# Fitting a minibinder to the mixed surface of RimM

The site on ribosome maturation factor RimM, from a Marinimicrobia bacterium, posed a problem of mixed chemistry. Greasy side chains lay among charged and polar groups, so a binder had to cover the former while leaving the latter access to partners or water. Every structure and binding outcome here was computed, and none was measured.

Target sequence: MNNKDKDSSRSLIYIGEIIKPHGIKGYLKFFLYNESSDALFENKVVYLENKGHRLELEIENINFISSIPLIKFIDIGSREEASKYRKFKIALSESDFKKNDNELYLFDFINCDFYFDEDYIGLVKNVVTFSGNDLLLIESSEGKEHYIPVNKKLIKFFDIEDRKLVMNKIEGLLDIC

Starting binder: QSFYFLPKEAYENLMKLQRLLIELSDDDEDESEELKRLEKEFLEEKKKFEERVNKFMAALESQ

Predicted complex (target, then binder):
């Protein structure tokens, strides 16, 4: 599901899934494909989608305090209403991830050839964020997939037109291939 | 150093464990001994994965 839609009007990024109700006031337990995401916060509008049904909902409250995250949407106020959203996918518009002057747009790295200096390592298949670290999923020439951390200061060169992402090679790191 | 080699399966197993924890939970989340065991296992595996990532990042900063 990390492939972008080719529809010219709108592309969605699926970031998680509604699992089940919590309590009686409309809270929902949910799962994120990335452990953390700065993209979910109070008053944020997100998409919920299941089997071709898509709706926009505004977040009233979101809680990551425990190992079981909770979300409350403004117009969902009861357990009965909340139960209707089991298995709905949580999505954001691709434009919600548009780059700015000060942060990387990680989704631009997907489908880039990845290098440590001059050494080709593999194809970037996906990106995730985990415990405050961004990770690239790299497919090696042998077809094995590994996560490699990335951040802005590690990047030596990035060219989206040529789909080339280069990081500085670190002495002592083992060959990935 | 193998610090930066995190097989895809390691991350996927961690995410599967969290999903299972959420699926099995109820409104009284500390009721079941099974649920407590699963949460402990999740937190331990999460810490292991974090330590591997952090060791890789520390190696970068020592450059």
């Amino acid at each position: 599901m990390n492939n972008k839609d080719k529809d010219s009007s709108r592309s969605l990024i699926y970031i998680g899934e509604i699992i089940k109700p919590h309590g009686i006031k409309g809270y929902l337990k949910f799962f994120l494909y990335n452990e953390s995401s700065d993209a979910l916060f109070e008053n944020k509008v997100v998409y919920l989608e299941n089997k071709g049904h898509r709706l926009e909902l505004e977040i009233e409250n979101i809680n990551f305090i425990s190992s079981i995250p909770l979300i409350k949407f403004i117009d969902i106020g009861s357990r009965e209403e909340a139960s209707k959203y089991r298995k709905f996918k949580i999505a954001l518009s691709e434009s919600d991830f548009k780059k700015n002057d000060n942060e990387l747009y990680l989704f631009d790295f997907i489908n880039c050839d990845f290098y440590f200096d001059e050494d080709y390592i593999g194809l970037v298949k996906n990106v995730v964020t985990f415990s405050g670290n961004d990770l690239l999923l790299i497919e090696s020439s042998e077809g094995k997939e590994h996560y490699i951390p990335v951040n802005k200061k590690l990047i030596k060169f990035f060219d989206i037109e040529d789909r080339k992402l280069v990081m500085n090679k670190i002495e002592g790191l083992l060959d990935i291939c | 150093q193998s610090f930066y080699f995190l097989p895809k399966e390691a991350y996927e197993n961690l995410m599967k464990l969290q999903r299972l924890l959420i699926e099995l939970s109820d409104d009284d989340e500390d009721e079941s001994e099974e649920l407590k065991r699963l949460e402990k296992e999740f937190l331990e595996e999460k810490k292991k994965f974090e330590e591997r990532v952090n060791k890789f990042m520390a190696a970068l900063e020592s450059q």

The 63-residue, two-helix binder served as the initial reference, the best design so far, from which each variant was made and against which it was judged. Below, target residues are marked as RimM's, and all others belong to the binder.

## 1. Positions 18, 42 and 50

Changing glutamine 18 to leucine, phenylalanine 42 to tryptophan and glutamate 50 to glycine left predicted binding about the same. In the first helix, Leu18 could not hydrogen-bond to the backbone of RimM's Ser67, while in the second, Trp42 left that serine and Gly50 lost a hydrogen bond to RimM's Ser131. Removing Glu50 also ended a close approach to RimM's like-charged Glu35, which may have offset the losses. The reference stayed.

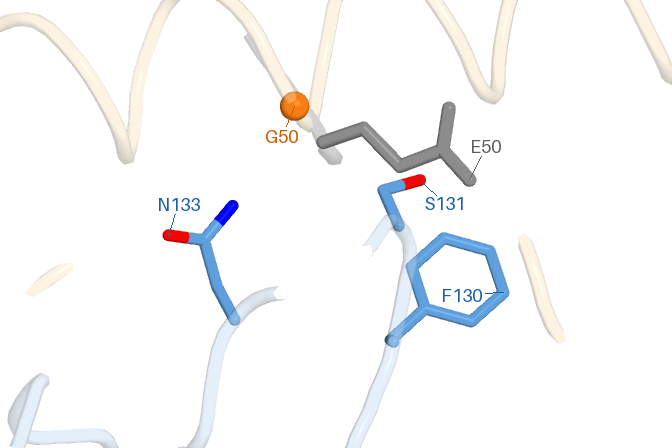
Glutamate 50 to glycine near RimM's Phe130, Ser131 and Asn133, with the old side chain gray, the new one orange and target residues blue. Each close-up shows one of several predicted models, with close polar atoms joined by dashes; only those that persist from model to model count as bonds in the text.

## 2. Positions 8, 15 and 21

Replacing lysine 8 with arginine, methionine 15 with leucine and leucine 21 with lysine, all in the first helix, was predicted to weaken binding. Arg8 kept the salt bridge to RimM's Glu145 but lost touch with RimM's Leu137, and charged Lys21 abandoned RimM's Ile68. These lost hydrophobic contacts perhaps outweighed Leu15's new reach to RimM's Tyr33.

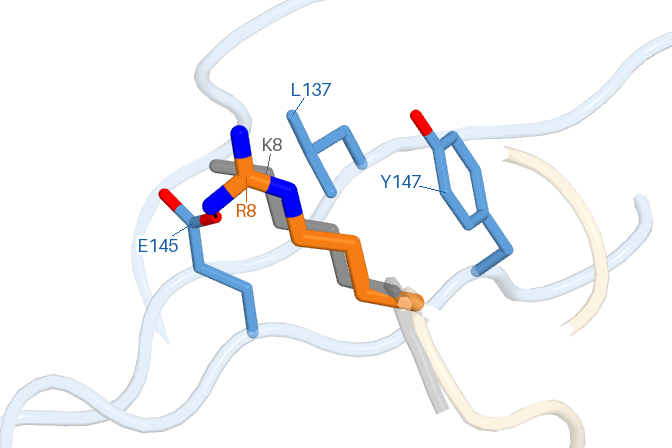
Lysine 8 to arginine beside RimM's Leu137, Glu145 and Tyr147.

## 3. Positions 2, 25 and 56

Predicted binding was weaker after changing serine 2 to proline, serine 25 to lysine and phenylalanine 56 to methionine. Terminal Pro2 only grazed the target. In the loop between the helices, Lys25 lost serine's backbone hydrogen bond to RimM's Lys20. In the second helix, Met56 still met RimM's Pro149 but no longer RimM's Leu173, suggesting that a flat ring spanned this patch better.

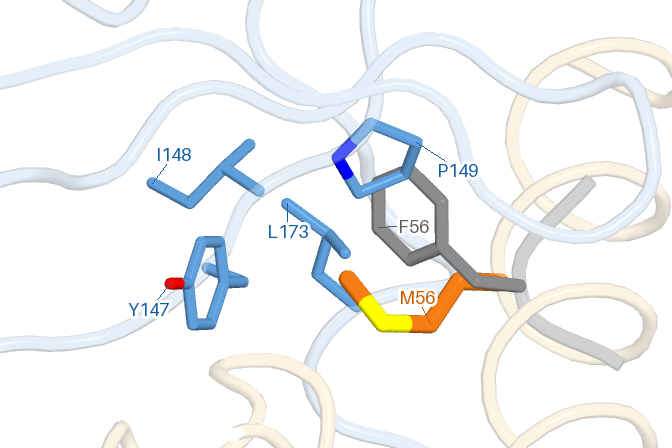
Phenylalanine 56 to methionine near RimM's Pro149 and Leu173.

## 4. Positions 8, 23, 25 and 60

Together, lysine 8 to isoleucine, glutamate 23 to aspartate, serine 25 to asparagine and leucine 60 to alanine were predicted to be damaging. Ile8 lost both the salt bridge and the backbone hydrogen bond to RimM's Glu145, and small Ala60 fell short of RimM's Leu154. Asp23 paired with RimM's Lys20 and Asn25 with RimM's Ser67, but the whole binder shifted, obscuring individual effects.

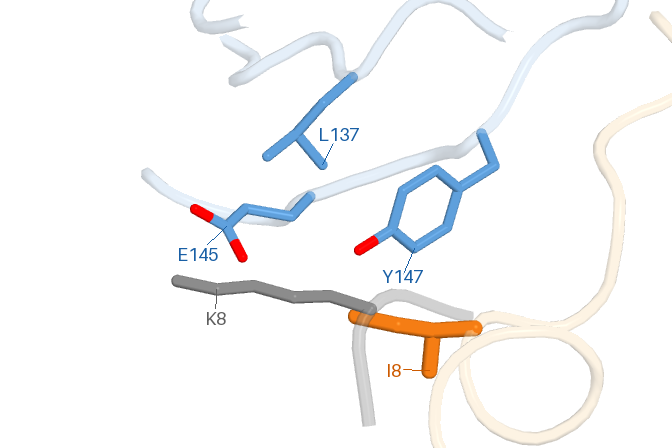
Lysine 8 to isoleucine beside RimM's Leu137, Glu145 and Tyr147.

## 5. Positions 50 and 57

In the second helix, glutamate 50 to arginine and methionine 57 to glutamine were predicted to be tolerated. Arg50 kept the hydrogen bond to RimM's Ser131 without the charge repulsion. Gln57 exchanged packing against RimM's Pro149 for hydrogen bonds to RimM's Asn133 and Asn151, apparently an even trade. Neither was carried forward.

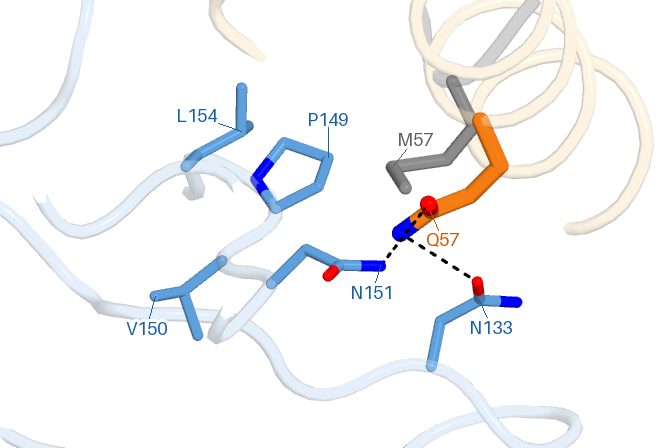
Methionine 57 to glutamine among RimM's Asn133, Pro149 and Asn151.

## 6. Positions 19, 21, 50 and 61

A variant changing arginine 19 to methionine, leucine 21 to isoleucine, glutamate 50 to asparagine and glutamate 61 to leucine was less likely to bind, by the model. In the first helix, Met19 still lay against RimM's Phe31 but lost the salt bridge to RimM's Glu17, a plausible cost. Ile21 slipped off RimM's Ile68, Asn50 kept its hydrogen bond, and Leu61 found no partner.

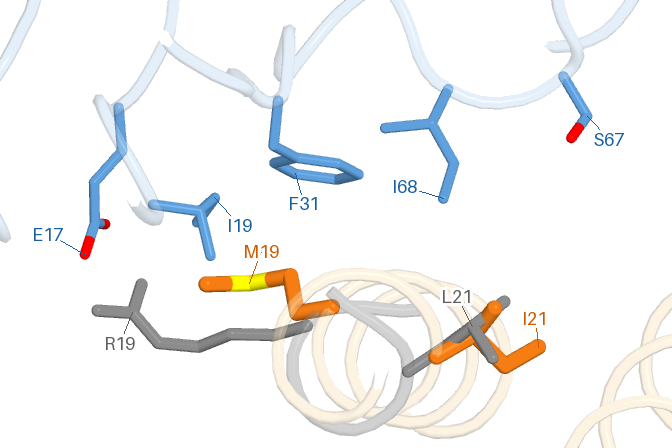
Arginine 19 to methionine and leucine 21 to isoleucine near RimM's Glu17, Phe31 and Ile68.

## 7. Positions 18 and 56

Changing glutamine 18 to asparagine and phenylalanine 56 to tryptophan was predicted to diminish binding. The shorter Asn18 lost the hydrogen bond to RimM's Ser67. Trp56 reached further, adding RimM's Phe116, Ile148, Met167 and Ile170, yet distant contacts made by Lys8, Tyr11 and Leu21 disappeared. The larger ring may have unsettled the fit, although the two replacements were not separated.

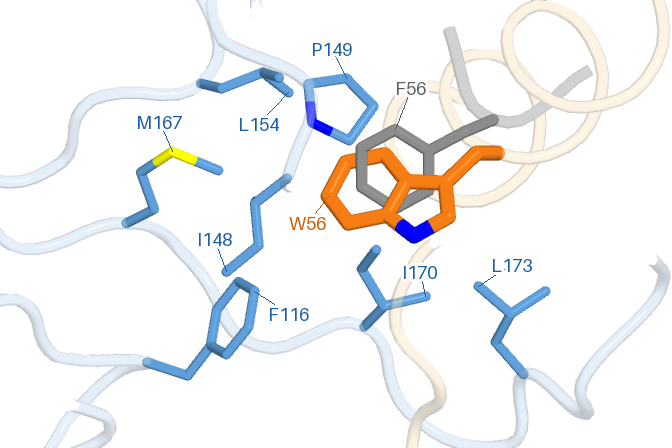
Phenylalanine 56 to tryptophan among RimM's Phe116, Ile148, Pro149, Met167, Ile170 and Leu173.

## 8. Positions 4, 7 and 60

Predicted binding barely moved with tyrosine 4 to phenylalanine, proline 7 to serine and leucine 60 to methionine. In the N-terminal loop, Phe4 swapped RimM's Leu173 and Ile176 for RimM's Asp175 and Cys177, while position 7 remained marginal. Met60 covered RimM's Leu154 and Ile170, just as leucine had. The reference was unchanged.

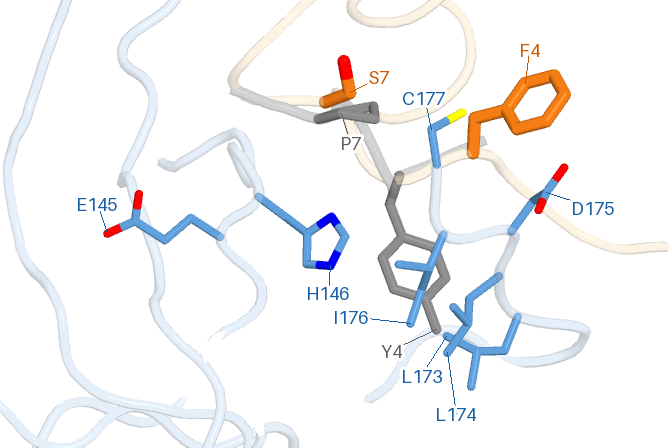
Tyrosine 4 to phenylalanine and proline 7 to serine near RimM's Glu145, His146 and residues 173 to 177.

## 9. Positions 15, 22, 23 and 24

Predicted binding was far weaker with methionine 15 to lysine, isoleucine 22 to phenylalanine, glutamate 23 to methionine and leucine 24 to isoleucine. Ile22 had nestled among RimM's Ile19, Lys29, Phe31 and Ile68, whereas Phe22 lost the lysine and phenylalanine and picked up RimM's Pro69. Lys15 brought a charge against RimM's Phe31 and Phe130, Met23 left RimM's Ile19, and Ile24 made no lasting contact. Misplaced bulk and charge probably both hurt.

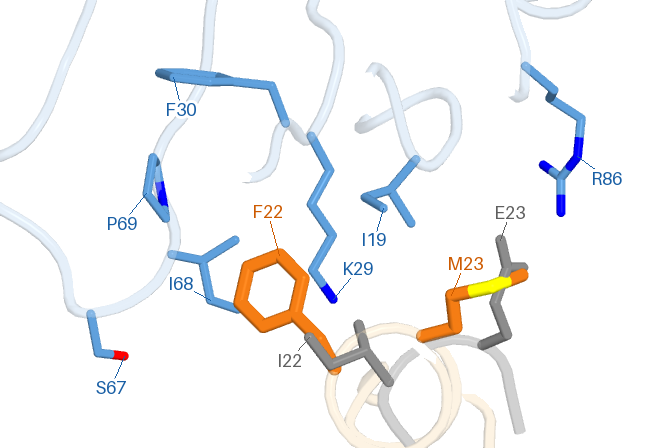
Isoleucine 22 to phenylalanine and glutamate 23 to methionine near RimM's Ile19, Lys29, Ile68 and Pro69, with the old binder laid onto the new pose.

## 10. Positions 6, 21 and 26

Leucine 6 to arginine, leucine 21 to alanine and aspartate 26 to leucine were predicted to weaken binding greatly. In the N-terminal loop, Leu6 had packed against RimM's Tyr147 and hydrogen-bonded to it backbone to backbone. Arg6 did neither, Ala21 hardly reached RimM's Ile68, and position 26 stayed peripheral. The binder shifted, possibly because the loop had lost its anchor.

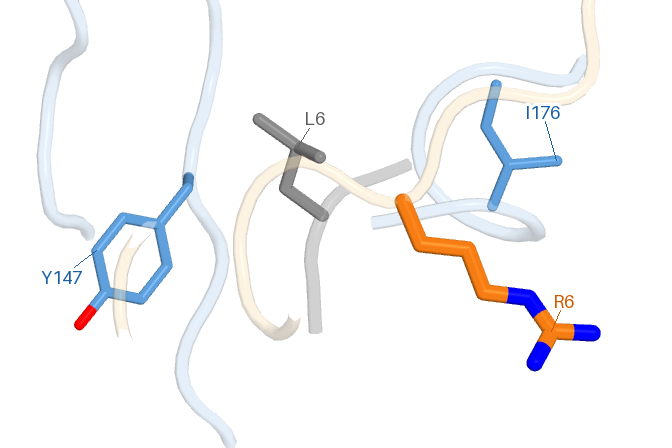
Leucine 6 to arginine near RimM's Tyr147 and Ile176.

## 11. Positions 3, 46, 59 and 60

Changing phenylalanine 3 to proline, lysine 46 to arginine, alanine 59 to leucine and leucine 60 to methionine was predicted to strengthen binding. Pro3 made no steady contact. Along the second helix, Arg46 kept the salt bridge to RimM's Glu35 and added packing against RimM's Phe130, Leu59 settled onto RimM's Ile170, and Met60 extended to RimM's Pro149 and Met167. Because Met60 had brought no gain in variant 8, any benefit from it probably depended on its companions. This variant became the reference.

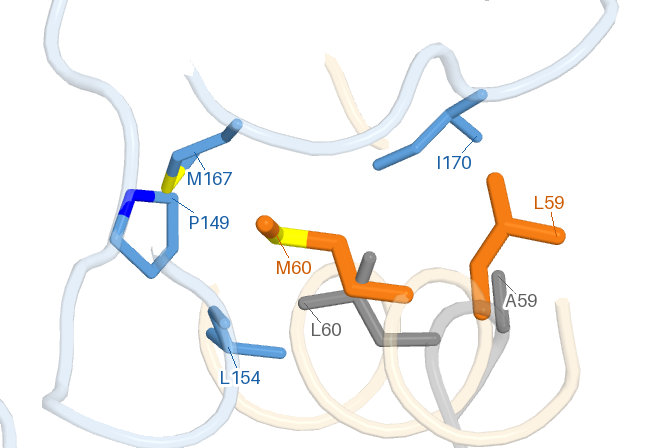
Leucine 60 to methionine and alanine 59 to leucine near RimM's Pro149, Leu154, Met167 and Ile170.

## 12. Positions 5 and 21

Phenylalanine 5 to isoleucine and leucine 21 to isoleucine made little difference to predicted binding. Ile5 lost RimM's His146 and Ile176, while neighboring Tyr4 regained RimM's Leu173, perhaps compensating. This time Ile21 held onto RimM's Ile68, so isoleucine alone seemed an unlikely cause of variant 6's decline. The reference stood.

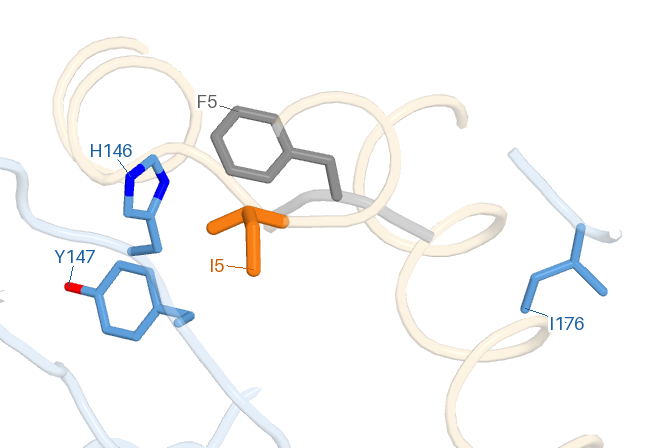
Phenylalanine 5 to isoleucine near RimM's His146 and Ile176.

## 13. Positions 6, 19, 46 and 56

The model found binding less likely after leucine 6 to alanine, arginine 19 to tyrosine, arginine 46 to phenylalanine and phenylalanine 56 to isoleucine. Ala6 kept its backbone hydrogen bond but lost its packing, and Ile56 no longer met RimM's Ile148. Tyr19 and Phe46 still touched RimM's Glu17 and Glu35, respectively, but neutral rings could not form the salt bridges. Any of these losses might have contributed.

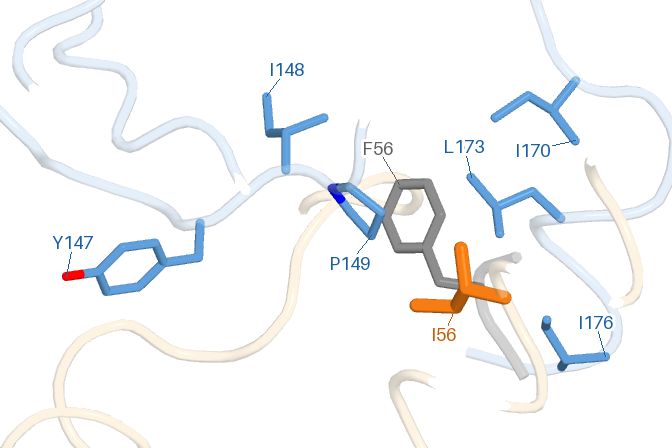
Phenylalanine 56 to isoleucine near RimM's Ile148, Pro149 and Leu173.

## 14. Positions 31 and 46

Glutamate 31 to aspartate, with a return from arginine 46 to lysine, was predicted to be damaging. Loop position 31 made no steady contact either way. Lys46 kept the salt bridge but packed less against RimM's Glu35, and Val53 and Met60 lost contacts further along the helix. Arginine's broad, flat tip may have seated that helix better, though an indirect effect of Asp31 remained possible.

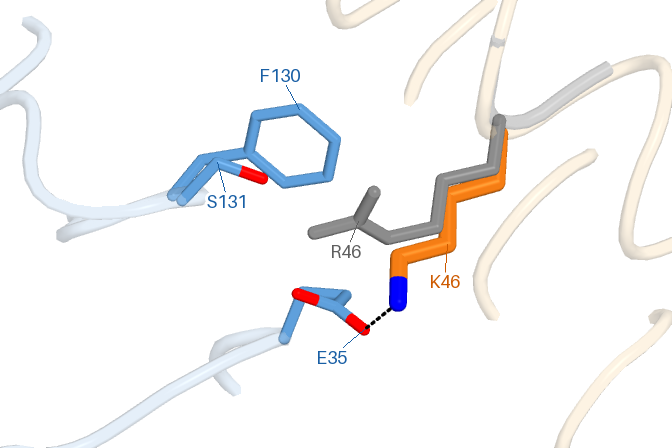
Arginine 46 to lysine beside RimM's Glu35, Phe130 and Ser131.

## 15. Positions 12, 51 and 61

Changing glutamate 12 to aspartate, glutamate 51 to aspartate and glutamate 61 to asparagine was predicted to boost binding. None of these helical glutamates had made steady contact, and neither aspartate did. Asn61, however, hydrogen-bonded to RimM's Asn151, an amide pairing that may have secured the helix end. Tyr4 also gained a hydrogen bond to RimM's Ser140, while Lys8 lost its salt bridge, which was therefore apparently dispensable. All three replacements entered the reference.

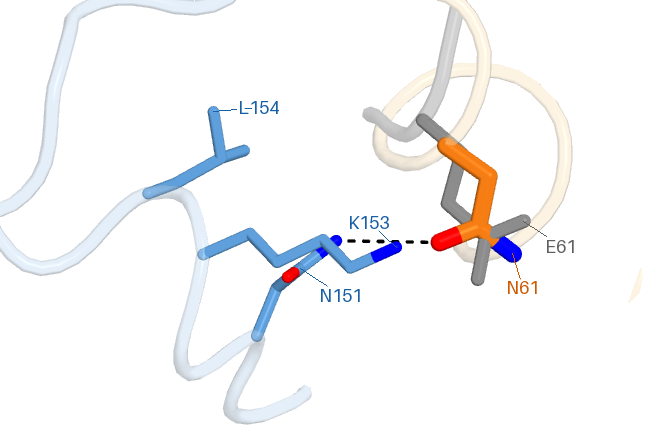
Glutamate 61 to asparagine near RimM's Asn151, Lys153 and Leu154.

## 16. Positions 14 and 42

With leucine 14 to valine and phenylalanine 42 to tyrosine, predicted binding was stronger. Val14, in the first helix, still touched RimM's Phe130, and Tyr42, in the second, still lay against RimM's Ser67, so their own contacts did not explain the gain. Elsewhere, Arg46 acquired a hydrogen bond to RimM's Ser131 and the N-terminal loop rearranged. Both replacements were kept.

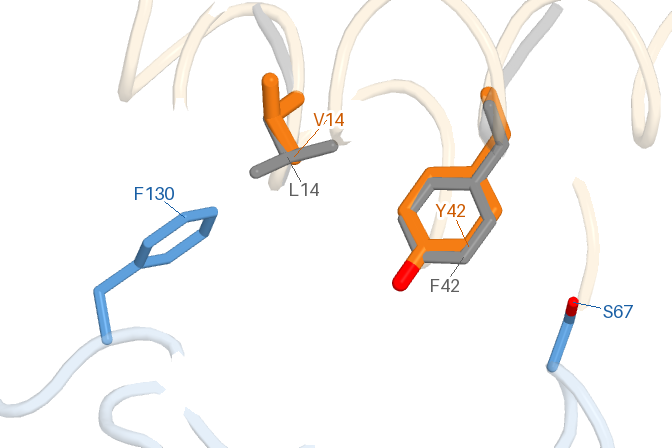
Leucine 14 to valine and phenylalanine 42 to tyrosine near RimM's Phe130 and Ser67.

## The resulting design

The best design combined the replacements from variants 11, 15 and 16. Its predicted binding was far stronger than that of the starting binder, and its interface was modelled with confidence.

Final binder: QSPYFLPKEAYDNVMKLQRLLIELSDDDEDESEELKRLEKEYLEERKKFEDRVNKFMALMNSQ

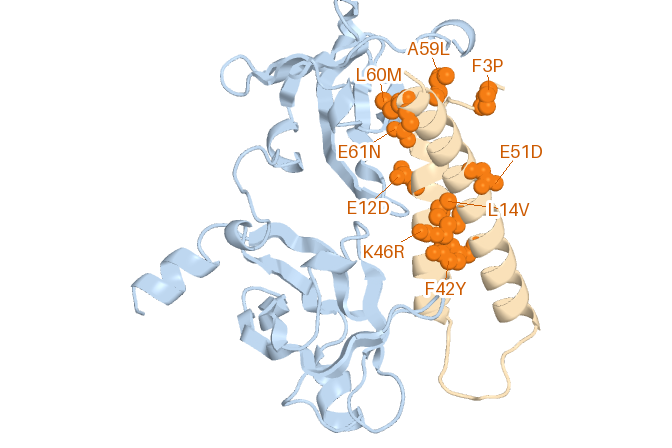
The final complex, with RimM pale blue, the binder pale orange and side chains that differ from the start shown as orange spheres.

## What RimM wanted from a binder

The predictions favored well-fitted hydrophobic side chains across the site, although replacements always came in groups, leaving individual credit uncertain. Leu6 and Tyr11 covered RimM's Tyr147, Val14 and Phe49 met RimM's Phe130, and Met15, Leu21 and Ile22 lay across RimM's Phe31 and Ile68. Phe56, Leu59 and Met60 filled the patch around RimM's Pro149, Ile170 and Leu173.

Among polar residues, the favored design placed arginines at positions 19 and 46 opposite RimM's Glu17 and Glu35, and an amide at 61 beside RimM's Asn151. It also retained Lys8 against RimM's Tyr147 and Ser25 between RimM's Lys20 and Lys29. Positions 50 and 57 appeared more forgiving.

The predictions argued against charges at positions 6, 15 and 21, alanine at 6, 21 or 60, an aromatic ring at 22, and neutral residues at 19 or 46. Every variant that replaced Phe56 had weaker predicted binding, even when the new side chain touched more of the target, so fit appeared to matter more than size.